Substitutions in a minibinder against bacterial ferredoxin

The target is a bacterial ferredoxin: MADSEKQQSQLESMAAQVGVLDARRHIFLCCDQTKPKCCAPEAGLAAWDYLKRRLSELGLERAGILRTKANCLRVCLHGPVAVVYPDGVWYHSMTIDNIERVIQEHLIGGKVVAEFAFVERPLP

The starting binder is: SMPDRIVARAESILDGNDRDLDDITYIELAAALLRVKQRDPENPRYRKAHLRFYAFMARMAESGESGFDFDLS

A model of the two together, with the target as the first chain:
């Protein structure tokens, strides 16, 4: 309890330093699964590595774009799967090429990539 | 209000309650907090809840208690 409170306080300080309070959008990628339900694990990890690298190269992390790798987003087909919040847009088939389109058109340009979007449910 | 309810739920979780949730539920709450903060960006309670909950998700990821990789680097 005391150790977790100290860790929590340290992580809160780190989050403030990296700009969490200035965040505009958060993309979650389903990519590290032990079962091949939505995609091969290697395909998911390749997509994640690409996403992380490209956001860094483009300075988008500093511009308020957060990214997180998730094991399961409860959508188990046509992977890799991503969701962008607060827009509430869920994308299927997140190959490297398609992730680049989401980065350029949606995360930078503000326009949903309709070809791969299968749910759009903005947060209120 | 809806923003206040979202923030209160996050604060309750941060206090140690109702922590046996699946990953998507934590993710959705984090996203809701982001939105709440965007709509009222100078509200000190909303800013604090957003920051604390994101740090909490990072702590959960570091401990292996969740199925997501939440890197604050």
């Amino acid at each position: 309890m005391a150790d977790s409170e100290k860790q929590q306080s340290q992580l809160e300080s780190m989050a403030a330093q990296v700009g969490v309070l200035d965040a505009r959008r958060h993309i979650f990628l389903c990519c590290d699964q032990t079962k091949p339900k939505c995609c091969a694990p290697e395909a998911g990890l390749a997509a994640w590595d690409y996403l992380k690298r490209r956001l860094s190269e483009l300075g988008l992390e500093r511009a308020g774009i957060l990214r997180t790798k998730a094991n399961c987003l409860r959508v188990c087909l046509h992977g890799p799967v991503a969701v962008v919040y607060p827009d509430g847009v869920w994308y299927h088939s997140m190959t490297i090429d398609n992730i680049e389109r989401v980065i350029q058109e949606h995360l930078i340009g503000g326009k949903v990539v309709a070809e791969f979007a299968f749910v759009e449910r903005p947060l209120p | 209000s809806m923003p206040d309810r979202i923030v209160a739920r996050a604060e309750s979780i941060l206090d140690g309650n109702d922590r046996d949730l699946d990953d998507i539920t934590y993710i959705e709450l984090a996203a809701a907090l982001l939105r709440v903060k965007q709509r009222d960006p100078e509200n000190p309670r909303y800013r604090k809840a957003h920051l604390r909950f994101y740090a909490f998700m990072a702590r959960m990821a570091e401990s292996g208690e969740s199925g997501f990789d939440f890197d604050l680097s």

Nothing here rests on measurement; every structure and every effect on binding is predicted.

1. The first variant carries E28→P + L34→M in the binder's second helix. E28 only grazes target Y85, while L34 rests against target A23 and R25. The pair is classified as affinity-reducing in the prediction, so the starting design remains the incumbent, the best design so far. M34 adds contacts with target R24, Y85 and P86, but binder H50 loses its hydrogen bond to the target V20 backbone. Proline may strain the helix, although the two effects cannot be separated.

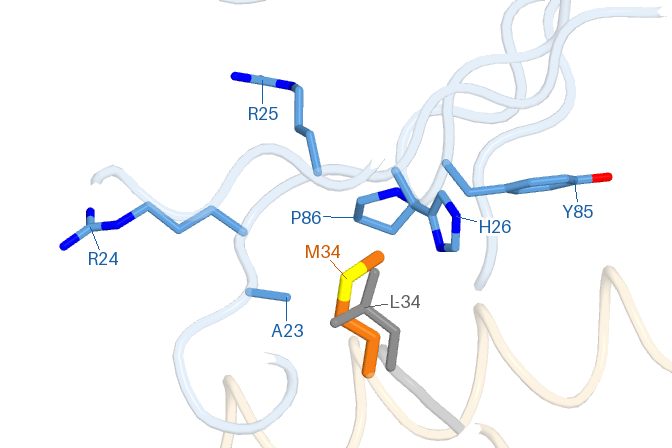
L34→M is shown with target A23, R24, R25, H26, Y85 and P86, with the old side chain gray, the new one orange and target residues blue. In every panel, a dashed line is a polar contact in that particular model; the text goes by what most predictions agree on, which may be fewer bonds.

2. L51→Y + F56→W alters the third helix, where L51 nestles among target A15, A16, V20 and L21, and F56 brushes target Q8. According to the prediction, the pair makes the binder far worse at holding the target. No reliable bound structure emerges. Tyrosine may be too bulky and polar for the leucine's hydrophobic site, but the tryptophan could also contribute.

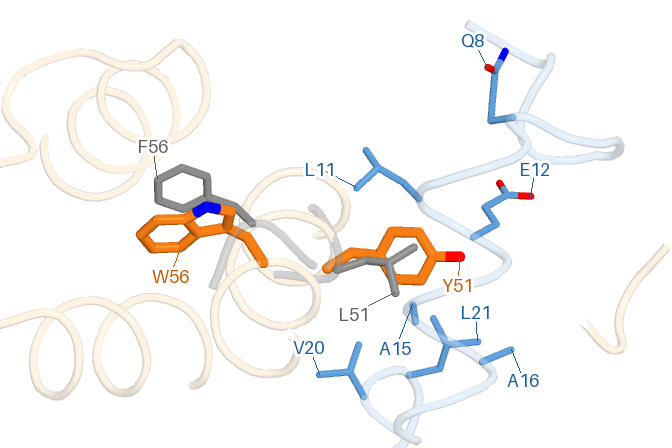
L51→Y + F56→W is shown with target Q8, L11, E12, A15, A16, V20 and L21.

3. R39→I + F68→E replaces a second-helix arginine that hydrogen-bonds to the target P124 backbone and a loop phenylalanine that lies against target A70. Swapped into the incumbent, the pair severely impairs predicted binding. The binder cannot be placed with confidence. Losing a hydrogen bond and putting a charge at a nonpolar contact are both plausible causes.

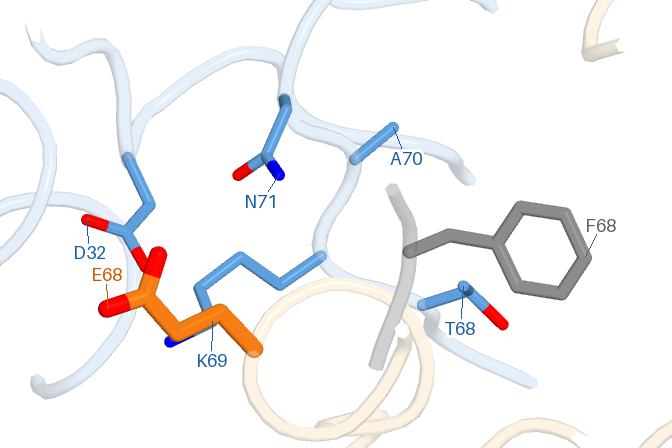
F68→E, overlaid on the incumbent's pose, is shown with target D32, T68, K69, A70 and N71.

4. Y54→W enlarges a third-helix residue that touches target V20, H26 and L66 and hydrogen-bonds to that histidine. The computed classification is affinity-reducing. W54 keeps target V20 and reaches A15, but leaves H26 and L66. The larger ring probably cannot settle into the space that tyrosine occupies.

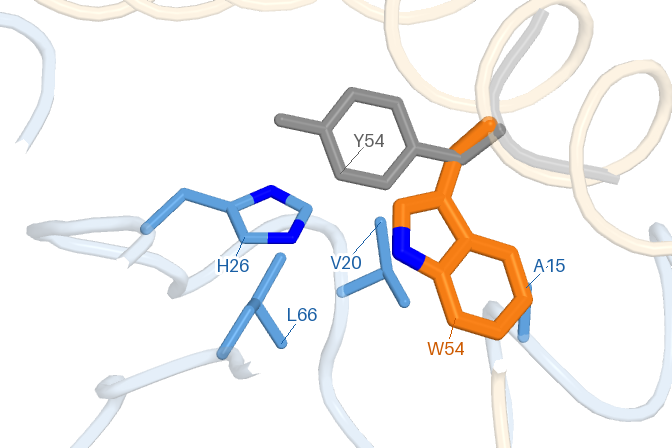
Y54→W is shown with target A15, V20, H26 and L66.

5. R39→A trims the arginine that leans on target P124 and bonds to its backbone. The prediction is that this leaves the binder with a weaker hold. A39 makes no lasting contact with the target, presumably because a methyl group can neither reach the end of the target chain nor donate a hydrogen bond.

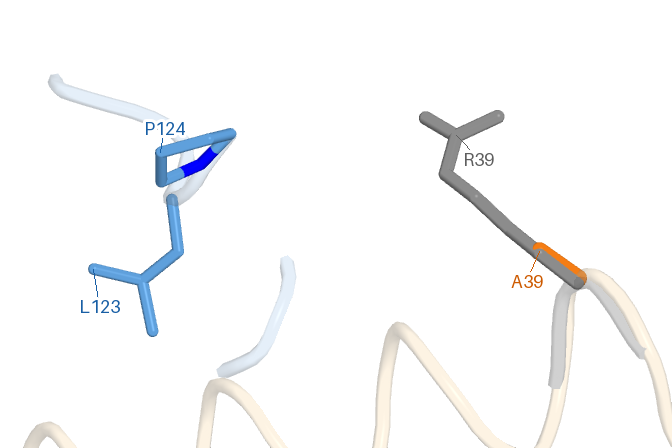
R39→A is shown beside target L123 and P124.

6. A55→N changes a small third-helix residue that sits against target L11 and E12. Placed in the incumbent, it impairs modelled binding. N55 finds no stable partner, the binder shifts, and its K37 and R47 no longer pack against target L21. The helices likely approach too closely here to admit a larger, polar side chain.

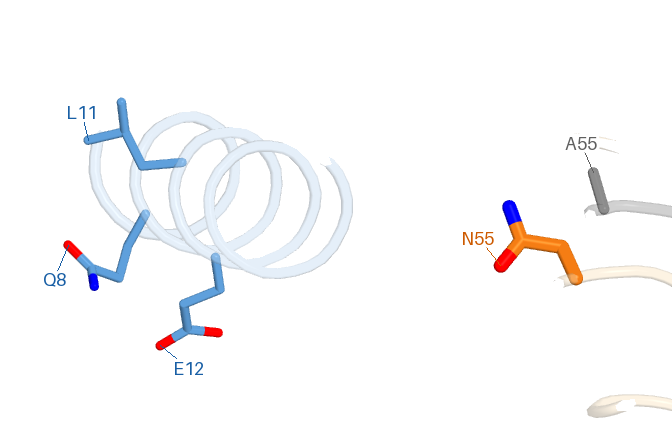
A55→N is shown with target Q8, L11 and E12.

7. A32→S adds a hydroxyl to a second-helix residue that just reaches target L123. The variant is classified as affinity-enhancing in the prediction and becomes the incumbent. S32 still only skims L123, while distant binder L72 gains a contact with target M14. Serine may suit this edge of the interface, but the local contacts do not explain the gain.

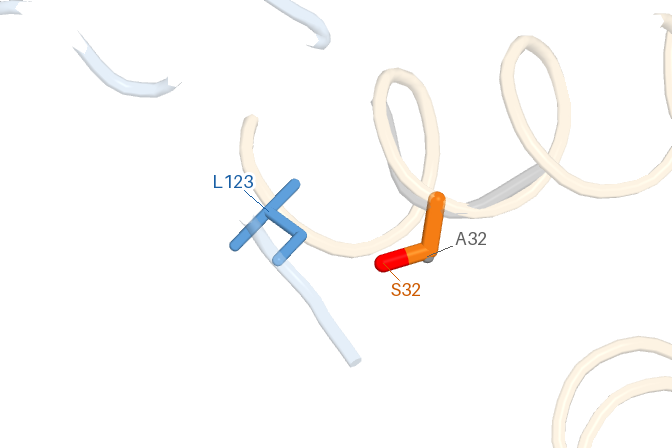
A32→S is shown beside target L123.

8. L34→F + R47→K changes the leucine against target A23 and R25 and a third-helix arginine against target L21. According to the prediction, the binder becomes much worse at holding the target. K47 keeps its contact and F34 adds target R24 and P86, yet binder R52 loses its salt bridge to target E12. The rigid ring may disturb the binder's seating, though a cost from the lysine cannot be excluded.

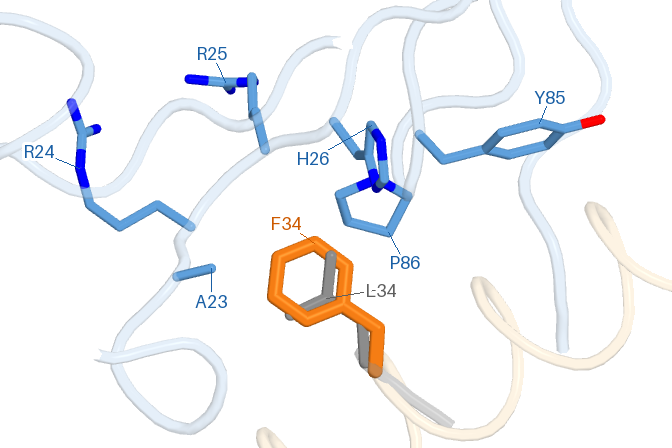
L34→F is shown with target A23, R24, R25, H26, Y85 and P86.

9. R52→H + F56→Y lies in the third helix. R52 forms a salt bridge with target E12 and bonds through its backbone to target Q8, which F56 scarcely touches. Introduced into the incumbent, the pair is expected to impair binding greatly. H52 still touches E12 but makes neither bond, Y56 has no persistent contact, and binder Y54 loses its hydrogen bond to target H26. A short, mostly neutral histidine is probably a poor partner for glutamate, although its effect is not isolated.

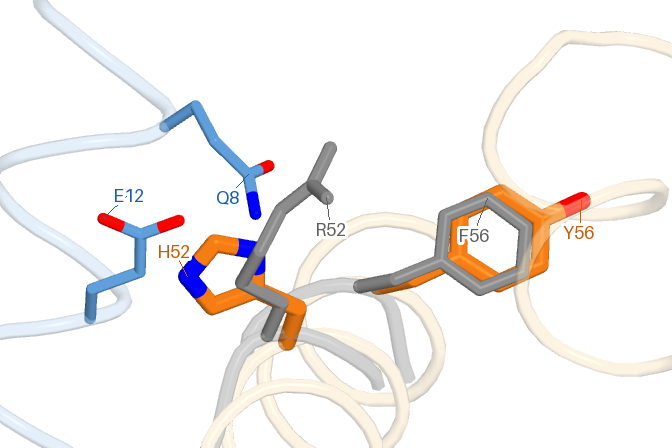
R52→H + F56→Y is shown with target Q8 and E12.

10. I27→M + K48→R replaces a second-helix isoleucine touching target F28 and a third-helix lysine with no regular target partner. The predicted classification is affinity-enhancing, and both substitutions join S32 in the incumbent. M27 spreads across target F28, L73, V83, Y85 and W90, while R48 stays unengaged. Flexible, unbranched methionine seems to fill this hydrophobic patch more fully, though neither substitution is tested alone.

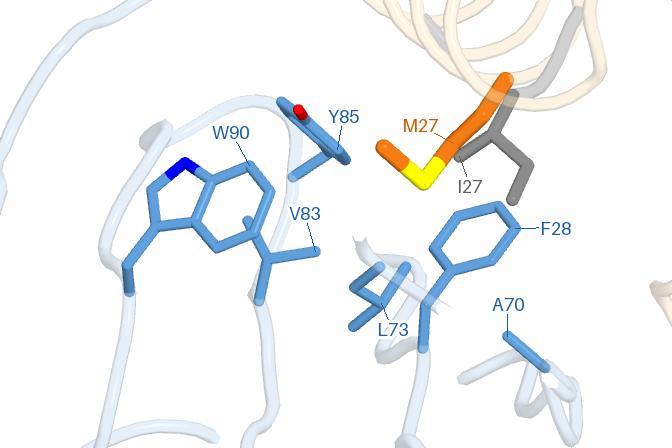
I27→M is shown with target F28, A70, L73, V83, Y85 and W90.

11. R59→T + G67→Q alters the third helix and the following loop. R59 lies along target Q7, Q8 and L11 and hydrogen-bonds to Q8, while G67 pairs backbone to backbone with target N71. The pair is predicted to loosen the binder's hold greatly. Q67 retains the backbone bond and adds contact with N71, but T59 merely grazes target L11. Short, branched threonine probably sacrifices reach and helix stability, and the loop may also miss glycine's flexibility.

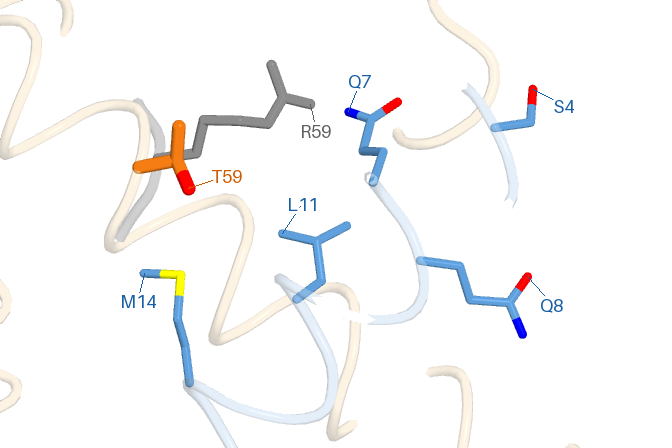
R59→T is shown with target S4, Q7, Q8, L11 and M14.

12. R59→Q changes only that arginine, with its contacts to target Q7, Q8 and L11. Swapped into the incumbent, it impairs computed binding. Q59 keeps target L11 and bonds to the target S4 backbone, but gives up both glutamines. The new bond apparently does not make up for what the longer side chain provides.

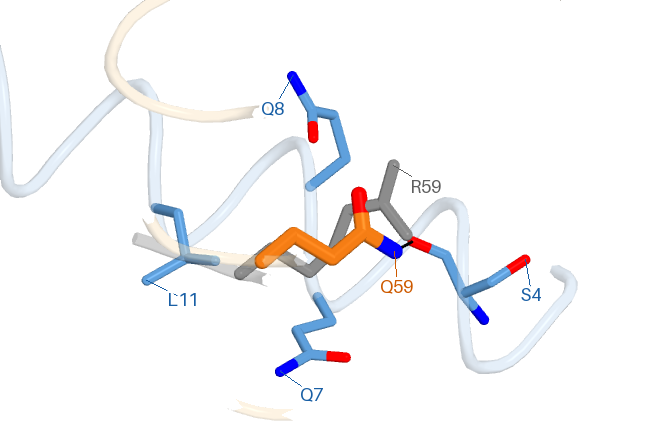
R59→Q is shown with target S4, Q7, Q8 and L11.

13. D22→P replaces a binder loop aspartate that forms a salt bridge with target R74. The prediction classes the variant as affinity-reducing. P22 has no steady partner, and nearby binder I24 leaves target L73 and R74 while gaining W90. The lost charge pair is a likely cause, perhaps compounded by proline's constraint on the loop.

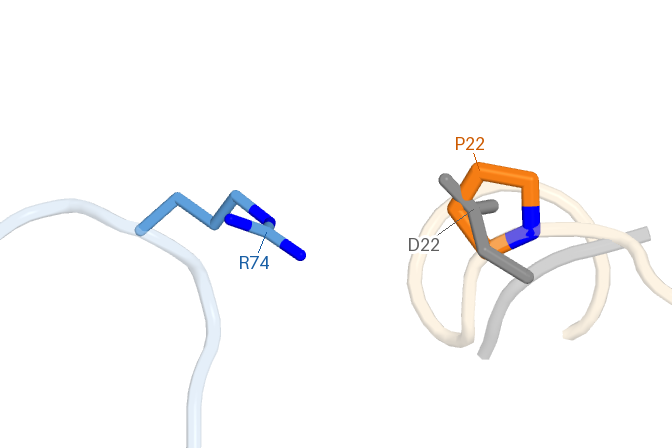
Binder D22→P is shown beside target R74.

14. I24→W + Y54→Q changes a second-helix residue against target L73 and R74, together with the tyrosine against target V20, H26 and L66. According to the prediction, the binder holds the target far less well. The bound arrangement is too uncertain to assign contacts. Crowding at position 24 and lost hydrophobic surface at position 54 could each be responsible.

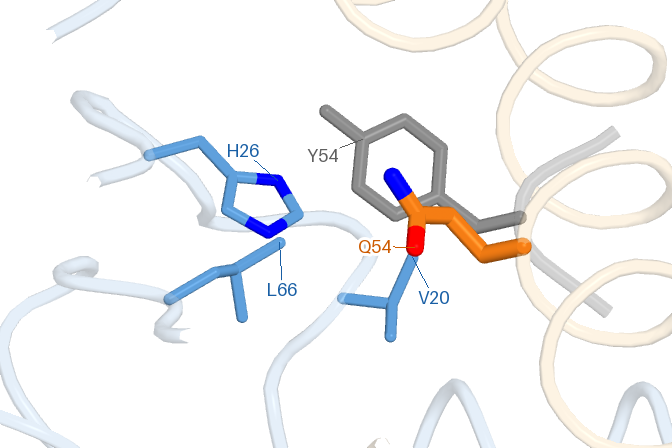
Y54→Q is shown with target V20, H26 and L66.

15. A31→W puts the largest side chain where a second-helix alanine meets target Y85. In the incumbent, this sharply impairs predicted binding. W31 touches target A23 through H26, Y85, P86 and L123, but binder M27 loses target W90, L34 loses target R25, and K37 loses its bond to the target A23 backbone. The ring probably acts as a wedge, gaining contacts at its neighbours' expense.

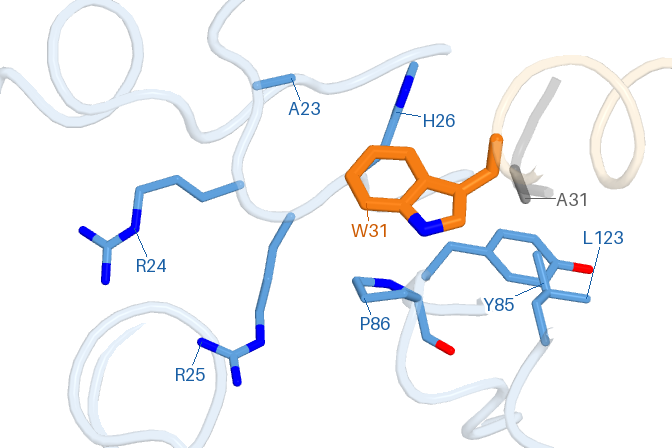
A31→W is shown with target A23, R24, R25, H26, Y85, P86 and L123.

16. Y54→V + A58→Y moves an aromatic ring one turn along the third helix. Y54 contacts target V20, H26 and L66, and A58 contacts target L11. The computed classification is about affinity-neutral, and the incumbent stays. V54 retains only target V20, while Y58 covers target L11 and A15. The new ring may compensate for the old one, with valine preserving some hydrophobic contact.

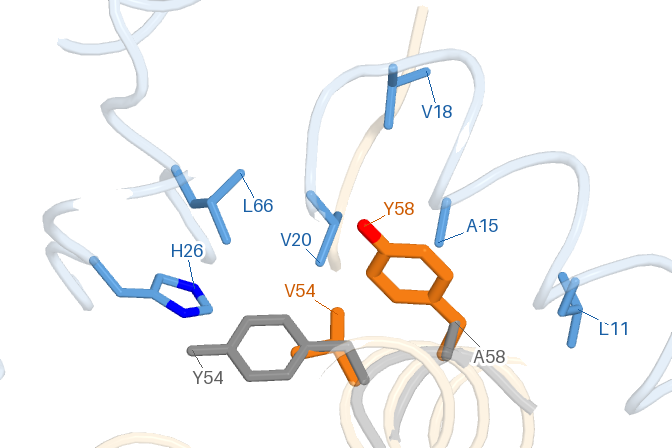
Y54→V + A58→Y is shown with target L11, A15, V18, V20, H26 and L66.

17. A30→L + Q38→V lies in the second helix, where A30 makes no sustained target contact and Q38 hydrogen-bonds to the target R24 backbone. The pair is predicted to make the binder far better at holding the target, and both enter the incumbent. L30 lightly touches target H26 and F28, and V38 rests on target R24. Binder K37 gains a bond to the target V20 backbone and R47 a salt bridge to target D22, while Y54 loses its bond to target H26. Both gains also appear in the preceding variant, so improved nonpolar fit may matter more, though neither substitution can be credited alone.

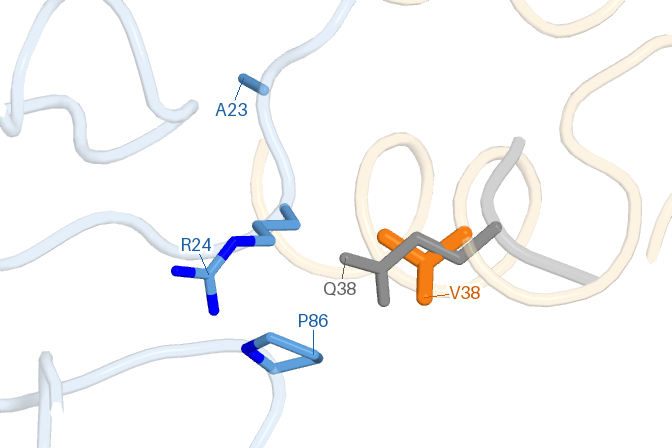
Q38→V is shown with target A23, R24 and P86.

18. R35→V + V38→I changes a second-helix arginine that touches target P86 and bonds to the target L123 backbone, along with the valine on target R24. Swapped into the incumbent, the pair leaves predicted binding essentially unaltered and is not retained. V35 keeps P86 but loses the hydrogen bond, while I38 touches both R24 and P86. Extra packing may offset the missing bond.

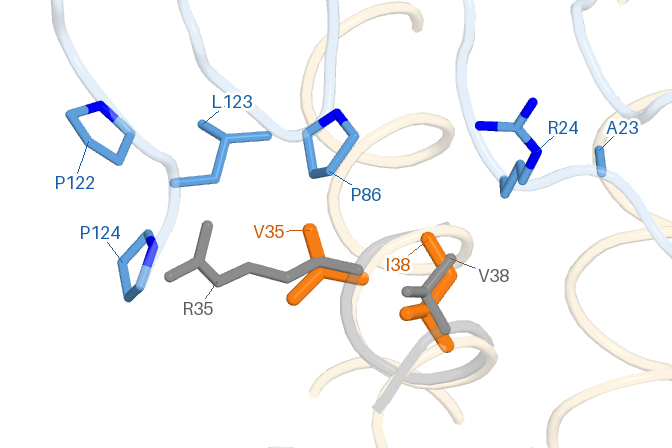
R35→V + V38→I is shown with target A23, R24, P86, P122, L123 and P124.

The best design overall is variant 17, which carries I27→M + A30→L + A32→S + Q38→V + K48→R. Its interface is modelled with confidence, and it is predicted to bind far better than the starting design.

Its sequence is: SMPDRIVARAESILDGNDRDLDDITYMELLASLLRVKVRDPENPRYRRAHLRFYAFMARMAESGESGFDFDLS

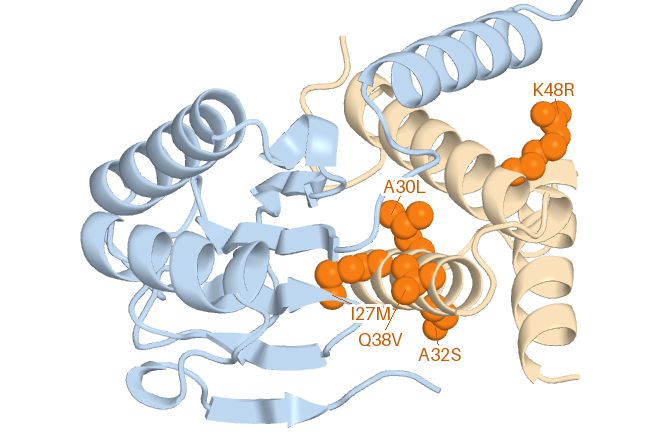
The final complex is shown with the target pale blue, the binder pale orange and the side chains that differ from the start as orange spheres.

Against this target, the predictions favor moderately sized nonpolar side chains along the binder's second helix. Methionine at 27 covers the patch formed by target F28, L73, V83, Y85 and W90, and leucine at 30 with valine at 38 suits the surface around target R24, H26 and F28. Position 31 does best kept small against target Y85, leucine remains the choice at 34, and serine is preferred to alanine at 32. On the third helix, the favored arrangement has leucine at 51 and tyrosine at 54 against the hydrophobic surface around target A15 and V20, with alanine at 55. The tyrosine's hydrogen bond appears dispensable, and valine is tolerated there when position 58 supplies a ring.

Around this core, the predictions favor complementary polar groups: aspartate at 22 for target R74, arginine at 52 for target E12, and a long arginine at 59 along target Q7, Q8 and L11. In the final model, binder K37 bonds to the backbone of the target's V20 to A23 stretch, and the binder's tail pairs with the backbone of target K69 and N71. The changes to avoid are added bulk at 31 or 55, tryptophan at 54, shortening the arginine at 39 or 59, and proline at 22. Larger residues at 34 and 51 are also suspect, though they are tested only in pairs. A side chain that touches more of the target can still lower predicted affinity when the contacts around it suffer.